Minibinder design against soluble pyridine nucleotide transhydrogenase

The binder covered a patch of β-strands on soluble pyridine nucleotide transhydrogenase, along with neighbouring loops and the start of the target chain shown. This surface had an exposed phenylalanine and histidine, with charged side chains alongside. The starting 94-residue minibinder met it mainly through its first two helices. All structures and binding outcomes here were computed, and none was measured.

Target: MGKTEQQLTAMKVPYEVGRAQFKHLARAQIVGMNVGTLKILFHRETKEILGIHCFGERAAEIIHIGQAIMEQKGGGNTIEYFVNTTFNYPTMAEAYRVAALNGLNRLF

Starting binder: SYNSYLIIVALEMALDAVEDGEGEEEVRQIFRFARGGDDYYKAEIAELYRLLKEGTPKAADKALLIIAKIFGLDPNNPDDAKLMRDLLDIMKNR

Each mutant was made from, and compared with, the parent sequence, meaning the best design up to that point. Substitutions are always in the binder.

1. The mutant combining Ile8 to Val and Glu22 to Arg was predicted to bind far less well than the parent sequence, and had no reliable pose. Ile8 had packed against target Thr4, while Glu22 had formed a salt bridge with target Lys23. Valine offered less packing surface, and arginine may have turned an attraction into a repulsion.

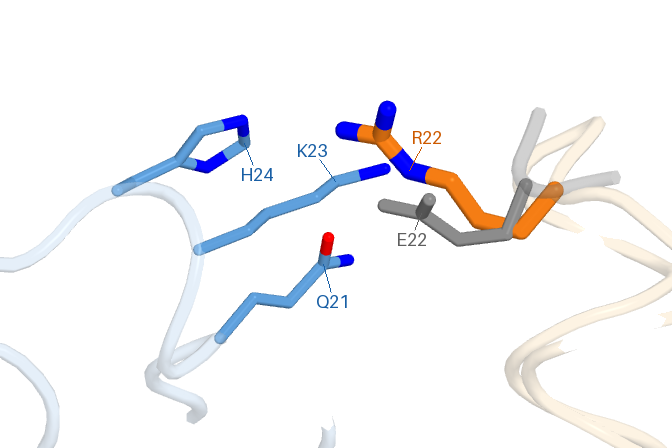
Glu22 to Arg near target Gln21, Lys23 and His24, with the old side chain gray, the new one orange and target residues blue. In every panel, a dashed line is a polar contact in that particular model; only those that persist from model to model count as bonds in the text.

2. With Leu6 to Lys and Glu12 to Asp, predicted affinity fell sharply and the binder's placement became uncertain. Leu6 had rested on target Phe55, and Glu12 had hydrogen-bonded to the backbone of target Glu5 and Gln6. The shorter aspartate may not have reached that backbone.

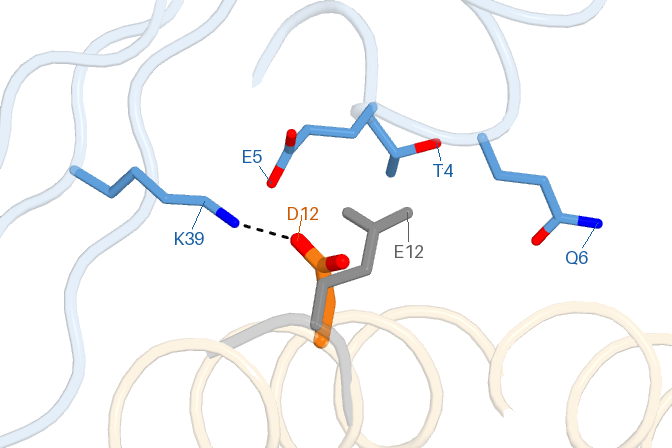
Glu12 to Asp beside target Thr4, Glu5, Gln6 and Lys39.

3. If tested, Val9 to Asn, Glu12 to His and Phe33 to Tyr together would be expected to come out far behind the parent sequence. No dependable complex emerged. Val9 had packed on target His53 and Phe55, and Phe33 on target Phe55, Gly56 and Glu57. A more polar position 9 or the missing Glu12 carboxylate could have been responsible.

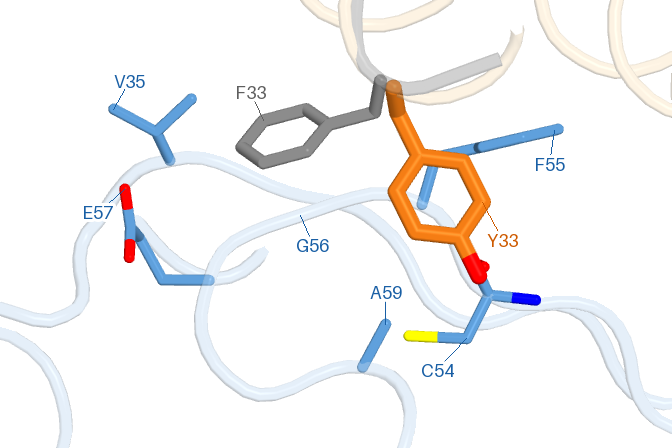
Phe33 to Tyr, overlaid on the earlier pose, near target Val35, Phe55, Gly56 and Glu57.

4. The mutant with Phe33 to Tyr and Gly37 to Ala outperformed the parent sequence in predicted binding and replaced it. Tyr33 kept an aromatic ring against target Phe55 and Gly56, exchanging contact with Glu57 for Val35, and binder Glu26 gained a hydrogen bond to target Thr37. Position 37 of the binder made no lasting contact, so any contribution was probably indirect. Tyrosine alone was thus unlikely to explain the previous result.

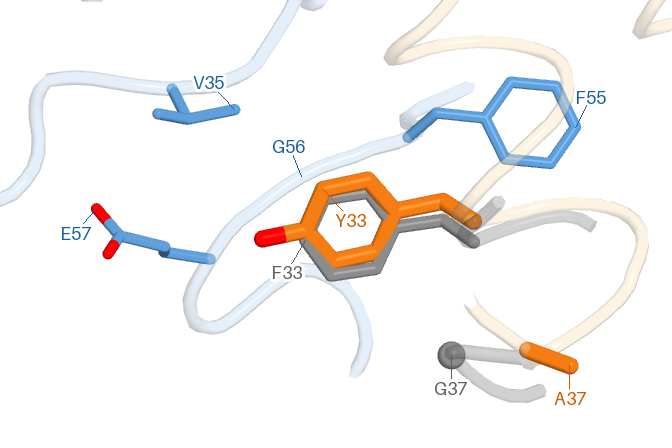
Phe33 to Tyr and Gly37 to Ala, with target Val35, Phe55, Gly56 and Glu57.

5. With Met13 to Phe, Glu19 to Arg and Lys42 to Gln, predicted affinity rose, and all three were carried forward. Phe13 kept methionine's contacts with target Thr37, Lys39, His53 and Phe55 and added Cys54, although binder Leu6, Val9 and Ala10 lost contact with Phe55. The broad ring plausibly suited these strands, but the other substitutions, neither in steady contact with the target, may also have contributed.

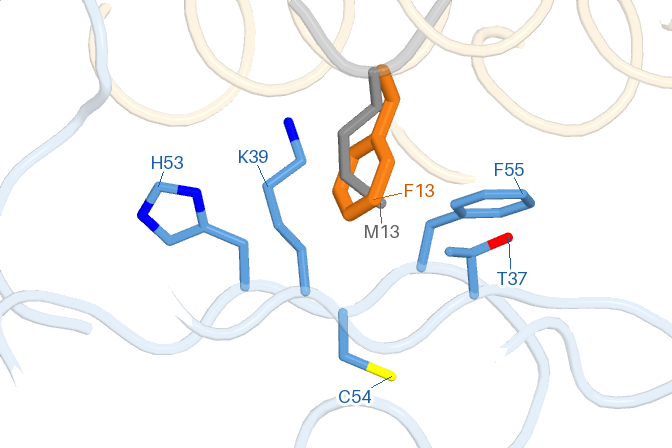
Met13 to Phe among target Thr37, Lys39, His53, Cys54 and Phe55.

6. A mutant carrying Tyr5 to Ile, Phe13 to Asn and Ile30 to Tyr would be expected to trail the parent sequence badly. Its pose was unresolved. Isoleucine lacked the hydroxyl for Tyr5's hydrogen bonding around target Met1, Gly2 and His53. Asparagine removed the central ring, and tyrosine may have crowded target Phe55, where Ile30 had packed.

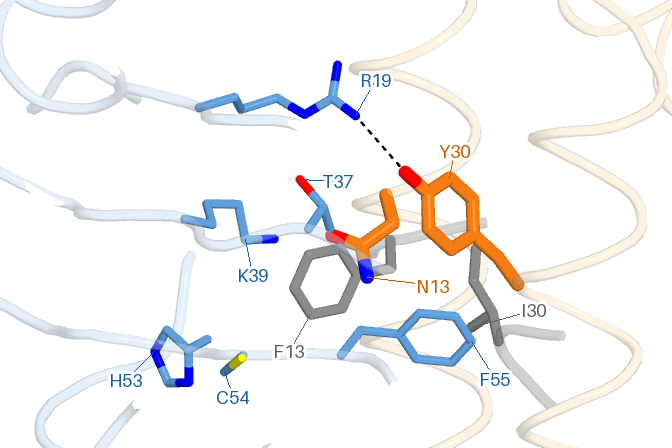
Phe13 to Asn and Ile30 to Tyr, with target Arg19, Thr37, Lys39, His53 and Phe55.

7. The Glu12 to Lys, Phe13 to Arg and Glu26 to Asp mutant greatly underperformed the parent sequence in predicted binding, with no credible placement. Lysine could not accept backbone hydrogen bonds as Glu12 had, and arginine put positive charge where Phe13 had packed against target Lys39. Glu26 had only grazed the target.

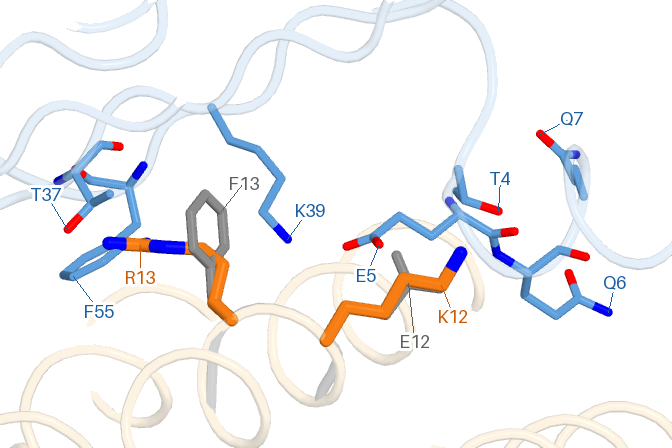
Phe13 to Arg and Glu12 to Lys, overlaid on the earlier pose, near target Glu5, Gln6, Lys39 and Phe55.

8. With Asp16 to Glu and Glu22 to Asp, predicted affinity dropped steeply and no convincing pose remained. Asp16 had formed salt bridges with target Arg19 and Lys39, and Glu22 had engaged target Gln21 and Lys23. Both charges were preserved, suggesting that side-chain length mattered at one or both sites.

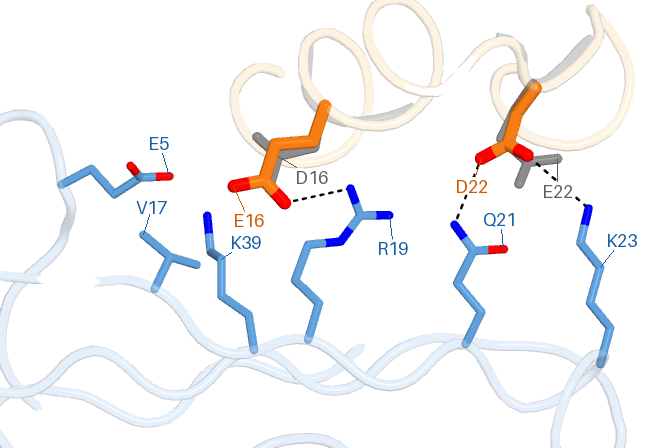
Asp16 to Glu and Glu22 to Asp, near target Arg19, Gln21, Lys23 and Lys39.

9. Tyr5 to Arg, Asp16 to Thr and Arg94 to Ala together would be expected to finish well behind the parent sequence. The complex could not be modelled reliably. The substitutions removed the ring packed on target Met1 and Thr4, the acid paired with target Arg19 and Lys39, and the partner of target Glu5. Their separate costs were unknown.

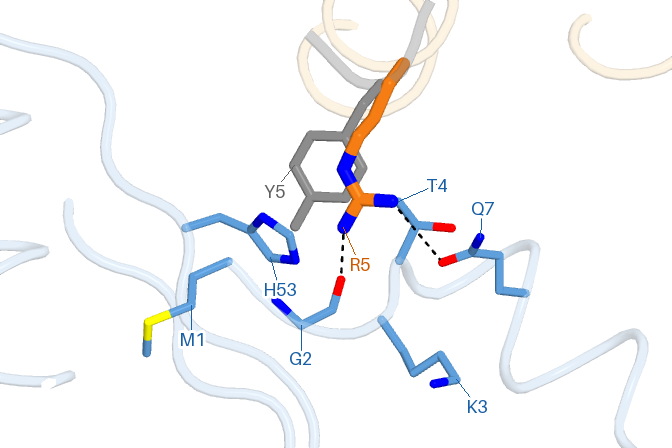
Tyr5 to Arg near target Met1, Gly2, Thr4 and His53.

10. The Leu6 to Asn and Gly23 to Ser mutant surpassed the parent sequence in predicted binding and became the new parent. Neither position touched the target steadily before or after, so contacts did not explain the gain.

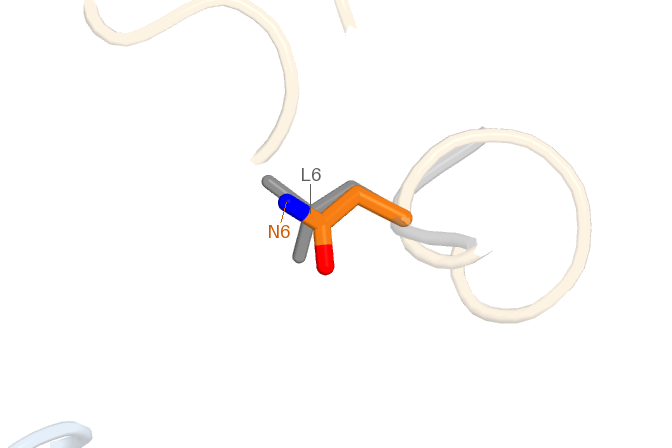
Leu6 to Asn, with no target residue close enough to draw.

11. With Tyr5 to Phe and Glu12 to Ile, predicted affinity decreased greatly, leaving no trustworthy pose. Both substitutions removed oxygen atoms from side chains that had hydrogen-bonded to the first few target residues. Nonpolar packing apparently could not compensate.

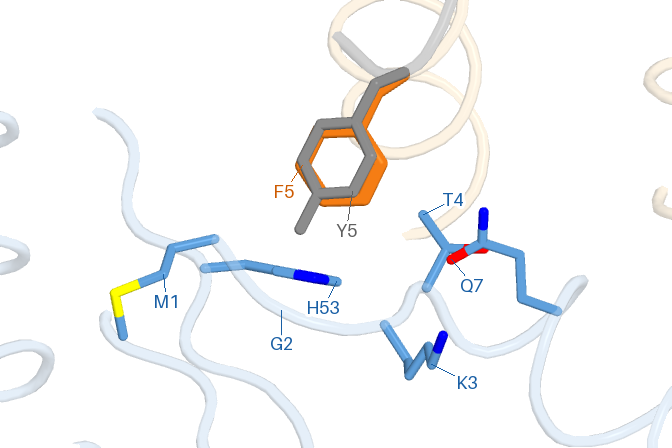
Tyr5 to Phe, overlaid on the earlier pose, near target Met1, Gly2, Thr4 and His53.

12. If tested, Glu12 to Ser, Asp20 to Asn and Glu26 to Val together would be expected to lag far behind the parent sequence. The binding position was uncertain. Serine was probably too short to reach the backbone of target Glu5 and Gln6, and asparagine could not keep Asp20's salt bridge with target Arg19.

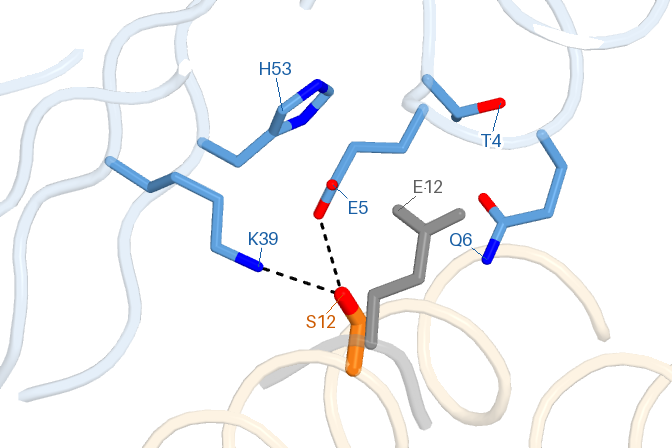
Glu12 to Ser beside target Thr4, Glu5, Gln6 and Lys39.

13. The Glu22 to Gln and Tyr33 to Leu mutant fell far short of the parent sequence in predicted binding. Gln22 lost the hydrogen bond to target Gln21, and a hydrogen bond replaced the salt bridge with target Lys23. Leu33 touched only target Gly56, whereas tyrosine had also covered Phe55 and Glu57. Either loss could have mattered.

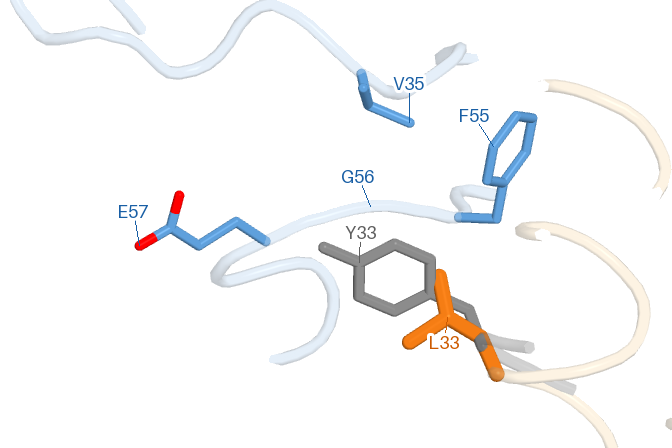
Tyr33 to Leu near target Val35, Phe55, Gly56 and Glu57.

14. With Ile30 to Gln and Ile90 to Val, predicted affinity was much lower. The positions still packed on target Phe55 and Gln6, respectively, but a polar amide may have suited the phenyl ring less well. Binder Tyr5 also lost its hold on target Gly2 while gaining packing on His53.

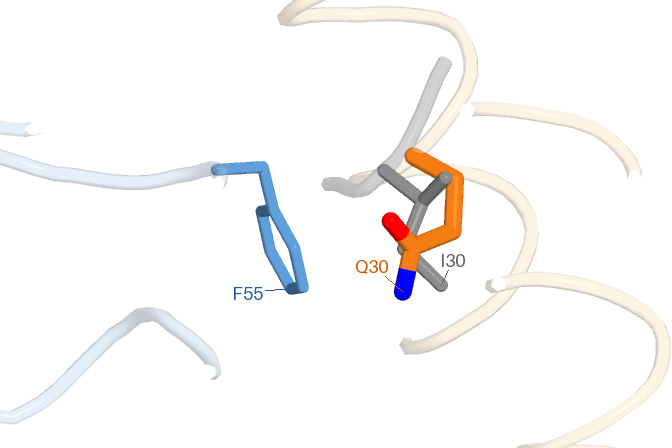
Ile30 to Gln beside target Phe55.

15. Val9 to Ala with Asp20 to Glu would be expected to come out a long way behind the parent sequence. No pose was well supported. Alanine may have left a gap where Val9 met target His53, and the longer acid may have fitted target Arg19 poorly.

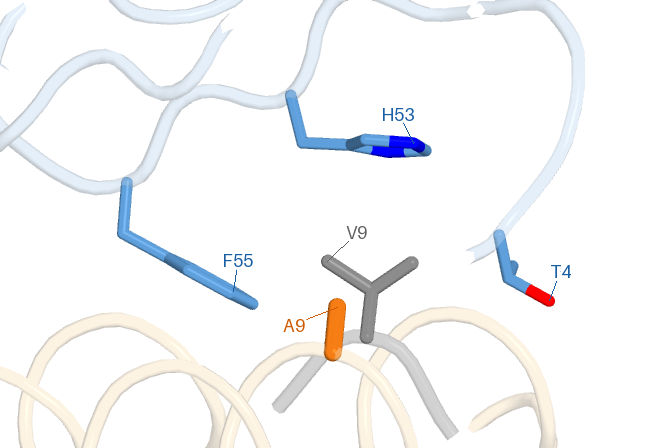
Val9 to Ala near target Thr4, His53 and Phe55.

16. The Glu22 to Asp and Glu26 to Trp mutant was predicted to bind much more weakly than the parent sequence. Trp26 packed broadly on target Gln21, Lys23, Val35, Gly36 and Phe55, but Asp22 only brushed Gln21 and Lys23. The added bulk apparently did not make up for the lost hydrogen bond and salt bridge, and may itself have interfered.

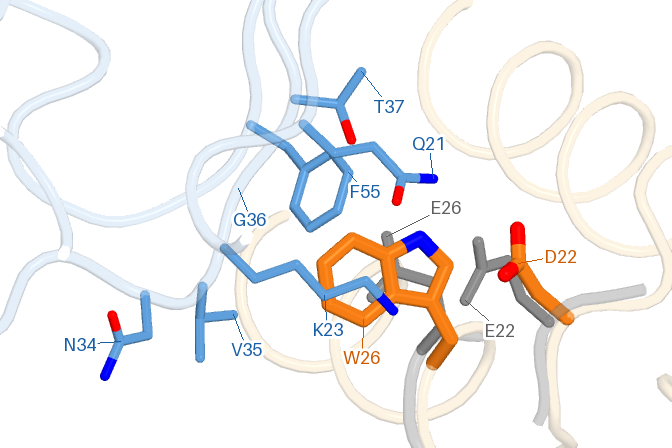
Glu26 to Trp and Glu22 to Asp, near target Gln21, Lys23, Val35 and Phe55.

17. With Asp38 to Pro, Lys53 to Leu and Pro57 to Asp, predicted affinity declined heavily. None of these positions held a steady target contact, yet the interface shifted. Binder Glu22 switched from target Lys23 to Arg19, binder Asp20 and Arg19 approached target Arg106, and binder Tyr5 lost packing on target Met1 and Gly2. An indirect effect on the binder's shape was possible.

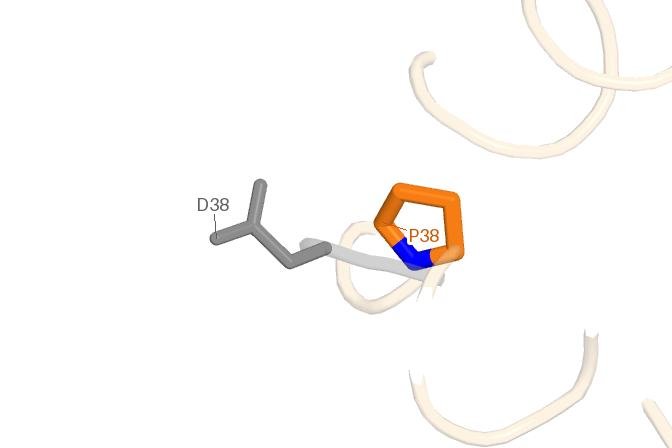
Asp38 to Pro, with the old binder overlaid on the new pose and no target residue close enough to draw.

The best design overall was mutant 10, which had a confidently modelled interface and was predicted to bind far better than the start. It carried Leu6 to Asn, Met13 to Phe, Glu19 to Arg, Gly23 to Ser, Phe33 to Tyr, Gly37 to Ala and Lys42 to Gln.

Final binder: SYNSYNIIVALEFALDAVRDGESEEEVRQIFRYARGADDYYQAEIAELYRLLKEGTPKAADKALLIIAKIFGLDPNNPDDAKLMRDLLDIMKNR

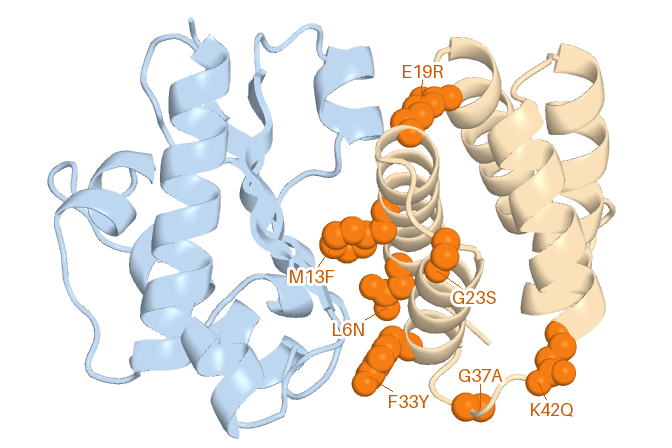
The final complex, with the target pale blue, the binder pale orange and side chains that differ from the start as orange spheres.

Substitutions always came in groups, so each position's preference remained an inference. The predictions favored a nonpolar and aromatic centre, with binder Val9, Phe13, Ile30 and Tyr33 covering target His53 and Phe55. At one edge, they favored binder Tyr5 and Glu12 hydrogen-bonding to the target's opening backbone. At the other, they favored acids of particular lengths: binder Asp16 against target Arg19 and Lys39, Asp20 against Arg19, and Glu22 against Lys23. They disfavored mutants that made the centre smaller or strongly polar, replaced Tyr5 or Glu12, or resized, neutralized or reversed the acids facing the target's basic residues.